Biochemist: The target is DNA polymerase III subunit chi, from Pseudomonadota: MTDISFYQVMNATPASVDATLPALLNKALKSGKNVVVKCPSVERMERLDEALWTFKEDSFLPHGTQADKLAEKQPIYLTTEDENPNGAEILVVISGATSADFSSYERVMDMFEASDIQKQNARKRWKDLKSKGYPLAYFAHKDGKWSKEA

The starting minibinder is: MSLEEIKELAKKGKGNPEILEALRKKLKEIAKGMSLEEFIQYMFSVLTAAALTEEEKQVIKDILKEDFPDVYEEVMKELNQ

Structural biologist: Every structure and binding outcome here is a computer prediction, not a measurement.

Biochemist: Does glutamate in place of the binder's Leu3 improve affinity?

Structural biologist: No, predicted affinity drops sharply. Leu3, in the first helix, rests against the target's Trp53, and the mutant cannot be placed reliably. A charged group is probably a poor partner for that aromatic ring.

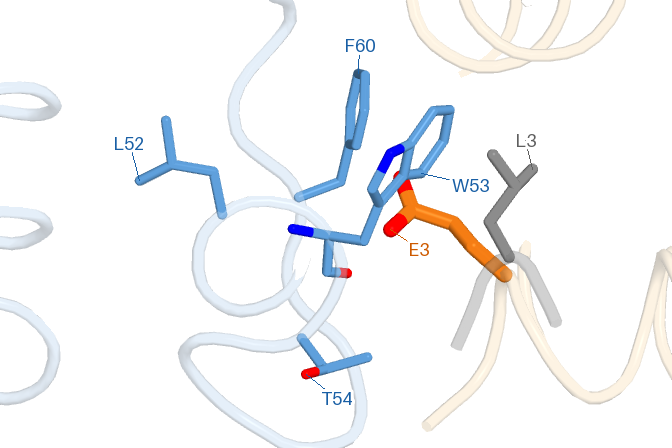
Glutamate in place of Leu3, overlaid on the earlier pose near target Trp53, with the old side chain gray, the new one orange and target residues blue. In every panel, a dashed line is a polar contact in that particular model; the text counts only contacts that most of the models share.

Biochemist: Would a mutant with tryptophan in place of Gln41 outcompete the parent sequence?

Structural biologist: Yes, it is predicted to, so the edit carries forward. Gln41, in the third helix, touches the target's Pro62. Tryptophan keeps that contact and reaches Gln74 and Pro75, so its broad ring plausibly buries more surface.

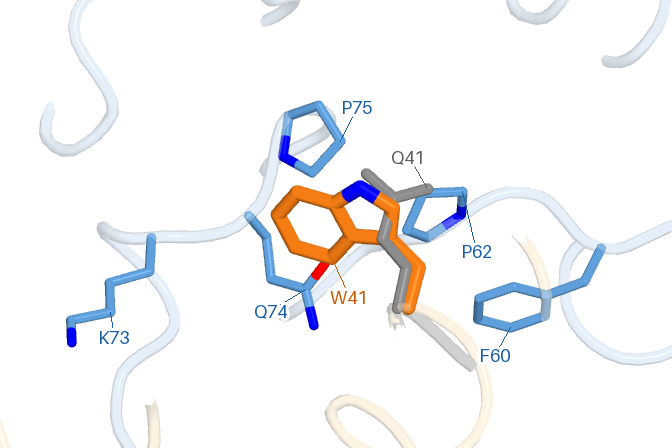
Tryptophan in place of Gln41, with target Pro62, Gln74 and Pro75.

Biochemist: Does binding get worse or better with tyrosine in place of that Trp41?

Structural biologist: Worse, by prediction, so tryptophan stays. Tyrosine still meets the target's Pro62 and Pro75 but loses Gln74, suggesting that its smaller ring covers the patch less fully.

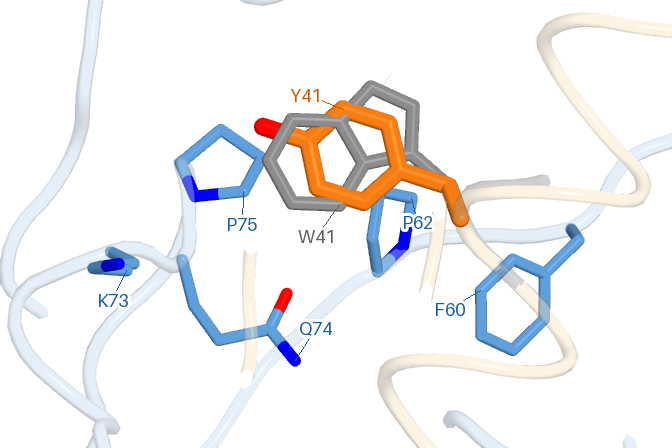
Tyrosine in place of Trp41, with target Pro62, Gln74 and Pro75.

Biochemist: Consider leucine in place of Thr48. Does it raise, lower or preserve binding?

Structural biologist: It lowers predicted binding greatly. Both residues, in the third helix, lie against the target's Lys69 and Leu70 and form a backbone hydrogen bond with Lys69. However, the binder's Phe44 loses the target's Leu70 and Gln74, so the extra bulk may disturb its neighbor's fit.

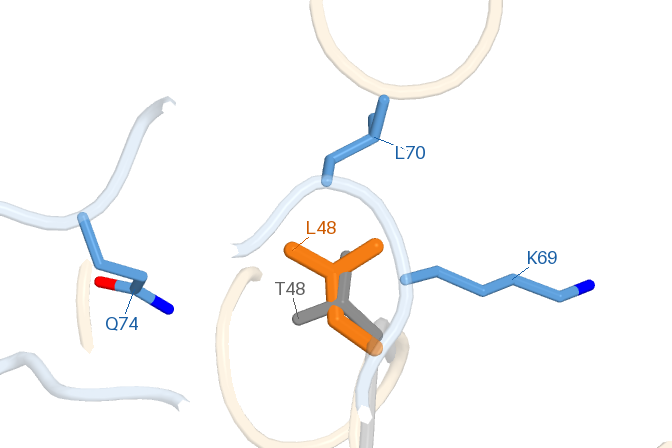
Leucine in place of Thr48, with target Lys69, Leu70 and Gln74.

Biochemist: What is your best estimate for valine in place of Ser45?

Structural biologist: It weakens binding severely, by this estimate. Ser45, also in the third helix, nestles against the target's Trp53 and Phe60 and hydrogen-bonds to Gln74. The mutant has no dependable docked position. Valine lacks the hydroxyl, and its branching may crowd the site.

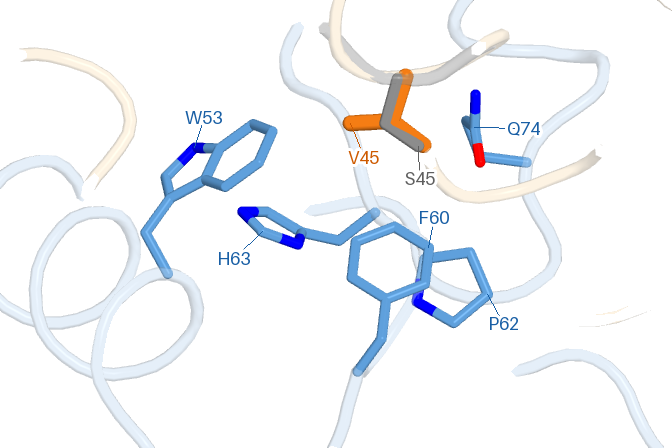
Valine in place of Ser45, with target Trp53, Phe60 and Gln74.

Biochemist: Does glycine in place of Gln81 improve affinity?

Structural biologist: Yes, predicted affinity improves, and this mutant becomes the parent sequence. Gln81, the binder's last residue, hydrogen-bonds to the target's Lys73, which glycine only brushes. Losing that bond does not explain the gain.

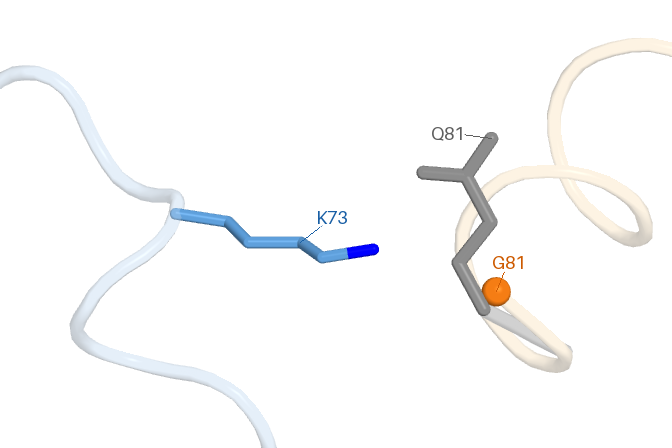
Glycine in place of Gln81, with target Lys73.

Biochemist: Would tyrosine in place of Ala50 outcompete the parent sequence?

Structural biologist: No, it is expected to lose by a wide margin. This loop residue touches the target's Ala67 and makes a backbone hydrogen bond to Asp68. Tyrosine keeps both and also leans against Asp68. The contacts give no clear reason, though the loop may accommodate a large ring poorly.

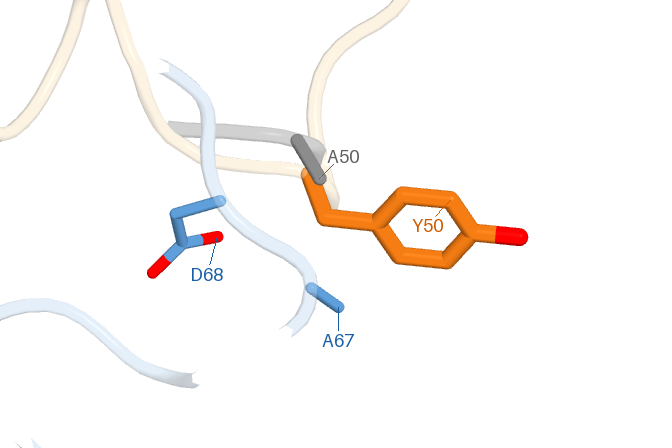
Tyrosine in place of Ala50, with target Ala67 and Asp68.

Biochemist: Is binding worse or better with serine in place of Glu38?

Structural biologist: Much worse, by prediction. Glu38, in the third helix, only grazes the target's Asp58, Ser59 and Phe60, yet the mutant finds no convincing binding arrangement. Such light contacts leave the loss unexplained.

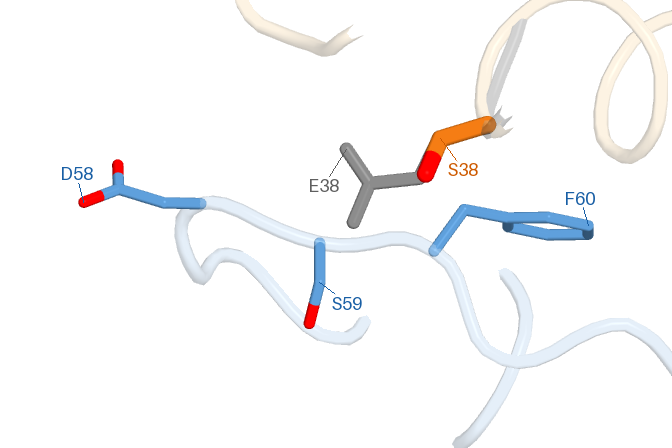
Serine in place of Glu38, overlaid on the earlier pose near target Asp58, Ser59 and Phe60.

Biochemist: Consider leucine in place of Phe44. What happens to binding?

Structural biologist: Predicted binding falls steeply. From the third helix, Phe44 lies against the target's Leu70, Lys73 and Gln74, while leucine holds no lasting contact. Being hydrophobic is apparently insufficient without the ring's reach and shape.

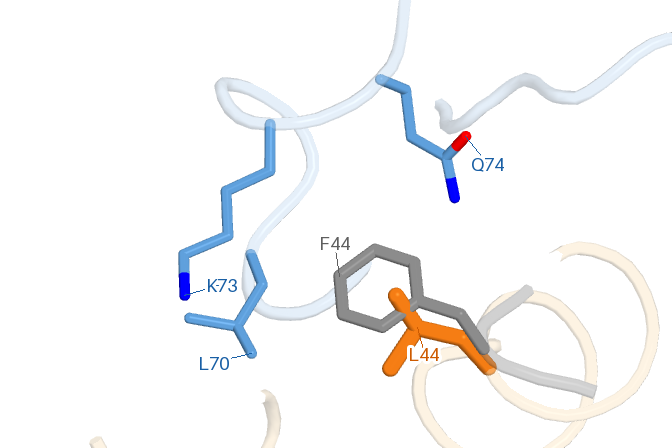
Leucine in place of Phe44, with target Leu70, Lys73 and Gln74.

Biochemist: Do you estimate that aspartate in place of Glu78 strengthens, weakens or preserves binding?

Structural biologist: It weakens binding greatly, by this estimate. Glu78, in the fifth helix, holds the target's Lys73 through a backbone hydrogen bond and a salt bridge. Aspartate keeps only the hydrogen bond, probably because it is too short to pair the charges.

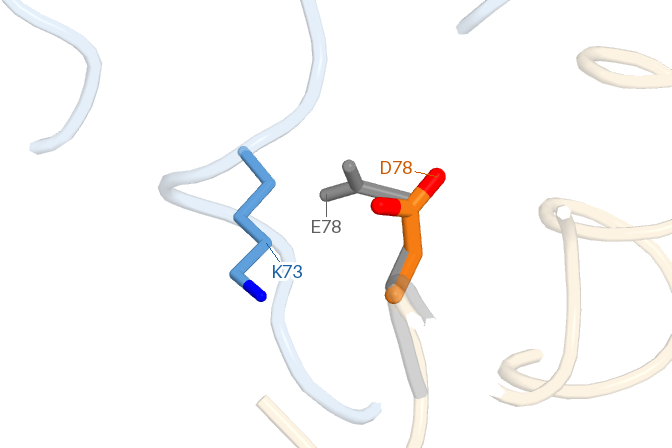
Aspartate in place of Glu78, with target Lys73.

Biochemist: Does lysine in place of Ser45 improve affinity?

Structural biologist: No, computed affinity drops sharply. Lysine retains the target's Trp53 and Phe60, forms salt bridges with Asp49 and Asp68, and touches His63, hydrogen-bonding to its backbone. The binder's Trp41 also gains the target's Phe60. But serine's bond to Gln74 disappears, and the additions may not repay the cost of burying a long, charged side chain.

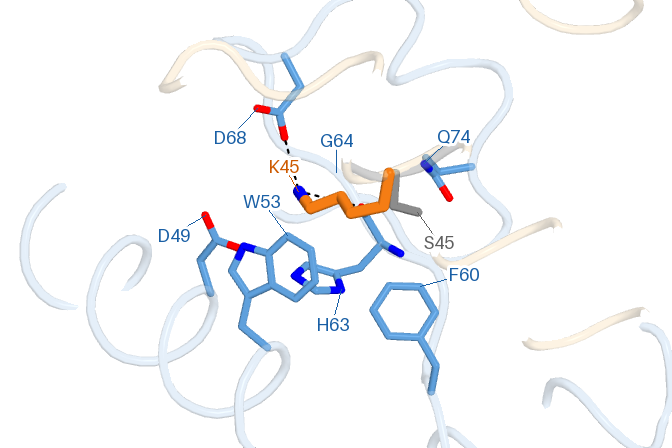
Lysine in place of Ser45, with target Asp49, Trp53, Phe60, His63 and Asp68.

Biochemist: Would tyrosine in place of Thr48 outcompete the parent sequence?

Structural biologist: No, it is predicted to lose heavily. Threonine sits against the target's Lys69 and Leu70, whereas this mutant cannot be docked with any certainty. Together with leucine, that suggests little room for larger residues.

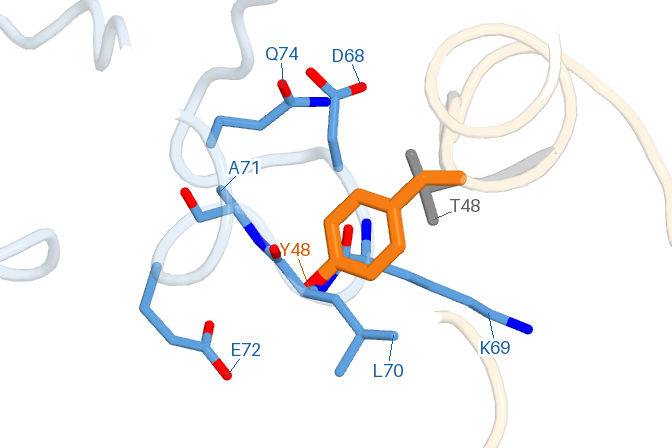
Tyrosine in place of Thr48, overlaid on the earlier pose near target Lys69 and Leu70.

Biochemist: Does binding get worse or better with tyrosine in place of Phe44?

Structural biologist: Far worse, by prediction. Tyrosine keeps the target's Gln74 and hydrogen-bonds to the Leu70 backbone, but gives up phenylalanine's snug fit against Leu70 and Lys73. The binder's Thr48 also loses Leu70, and its Glu78 loses the salt bridge to Lys73. The added hydroxyl seems to unsettle the whole patch.

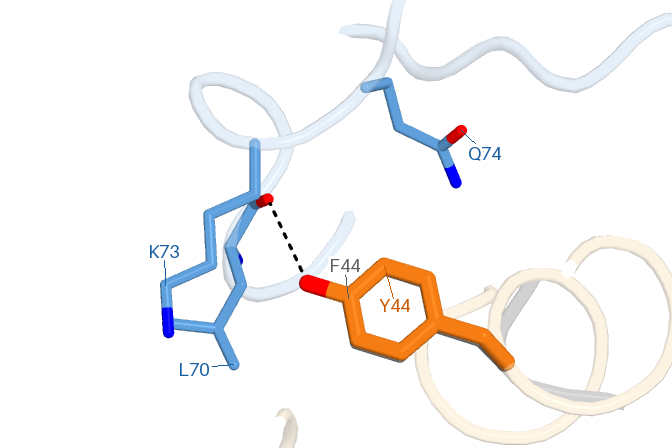
Tyrosine in place of Phe44, with target Leu70, Lys73 and Gln74.

Biochemist: Consider aspartate in place of Ser45. Does it raise, lower or preserve binding?

Structural biologist: It lowers predicted binding greatly. Aspartate keeps serine's contacts with the target's Trp53, Phe60 and Gln74, and adds a hydrogen bond to the His63 backbone, so lost contacts cannot be the cause. Valine, lysine and aspartate are all larger than serine, which suggests a tight space, with buried charge perhaps an extra burden.

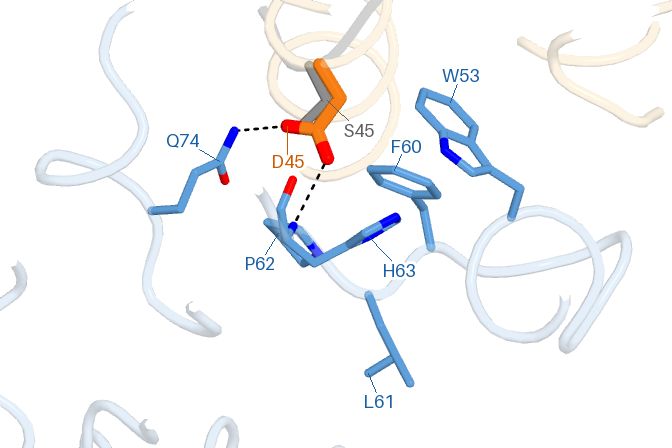
Aspartate in place of Ser45, with target Trp53, Phe60, His63 and Gln74.

Biochemist: What is your estimate for arginine in place of Met34?

Structural biologist: It weakens binding, by this estimate. Met34, in a binder loop, rests on the target's Phe60, while arginine merely skims Glu57, Ser59 and Phe60. The nonpolar methionine probably covers that ring better.

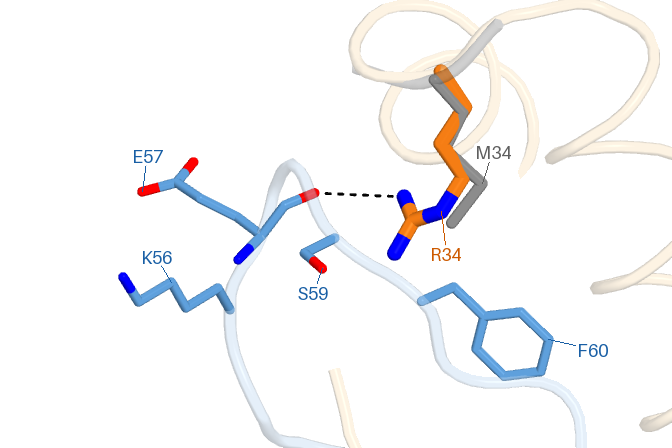
Arginine in place of Met34, with target Glu57, Ser59 and Phe60.

Biochemist: Does methionine in place of Ala49 improve affinity?

Structural biologist: No, predicted affinity drops a long way. Ala49, in a loop, only just reaches the target's Asp68, whereas methionine settles against Trp53. That seemingly favorable contact does not explain the loss, though crowding is possible.

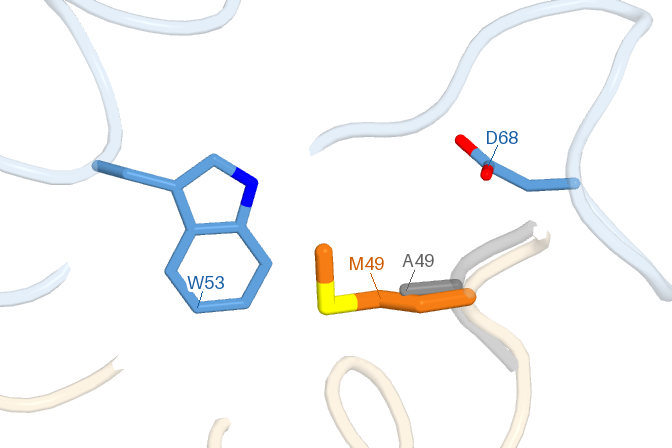
Methionine in place of Ala49, with target Trp53 and Asp68.

Biochemist: Would lysine in place of Glu4 outcompete the parent sequence?

Structural biologist: Yes, it is predicted to, and the edit is kept. Neither residue, in the first helix, keeps a consistent contact with the target. Elsewhere, the binder's Trp41 gains the target's Phe60, and the binder's Lys57 no longer sits near the like charge of the target's Lys69. Any benefit is presumably indirect.

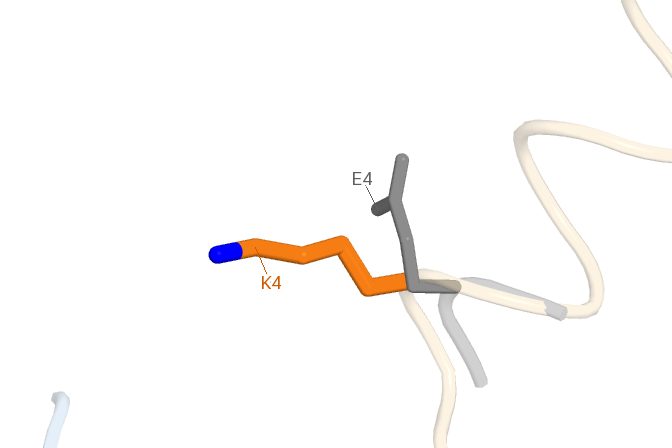
Lysine in place of Glu4, with no target residue near enough to be drawn.

Biochemist: Which design is best overall?

Structural biologist: That last mutant, combining Lys4, Trp41 and Gly81. Its interface is modelled with confidence, and it is predicted to bind far better than the starting design: MSLKEIKELAKKGKGNPEILEALRKKLKEIAKGMSLEEFIWYMFSVLTAAALTEEEKQVIKDILKEDFPDVYEEVMKELNG

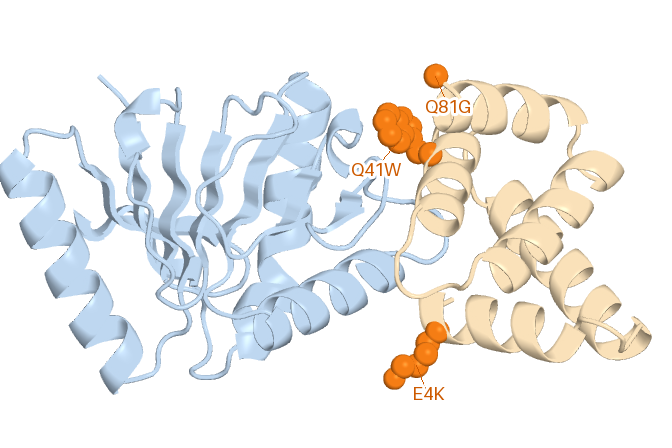
The final complex, with the target pale blue, the binder pale orange and side chains that differ from the start as orange spheres.

Biochemist: What does this target want from a binder?

Structural biologist: The predictions favor nonpolar cover for the target's Trp53 and Phe60, supplied by the binder's Leu3, Met34, Tyr42 and Val46, though the last two are untested. They favor a broad tryptophan at binder position 41, spanning the target's Phe60, Pro62, Gln74 and Pro75, and phenylalanine at 44 against Leu70, Lys73 and Gln74.

Beside these rings, the binder does best with small residues: Ser45 bonding to the target's Gln74, Ala49, and Thr48 and Ala50 making backbone bonds to the target's Lys69 and Asp68. Around the edge, the final model has binder Glu38 hydrogen-bonding to target Ser59, with Glu54 and Glu78 forming salt bridges to target Lys69 and Lys73. Lysine at 4 and glycine at 81 are favored for less clear reasons.

The predictions argue against charge at binder positions 3, 34 and 45, shorter side chains at 38 and 78, leucine or tyrosine at 44, and added bulk at 45 or 48 to 50, even when it brings new contacts.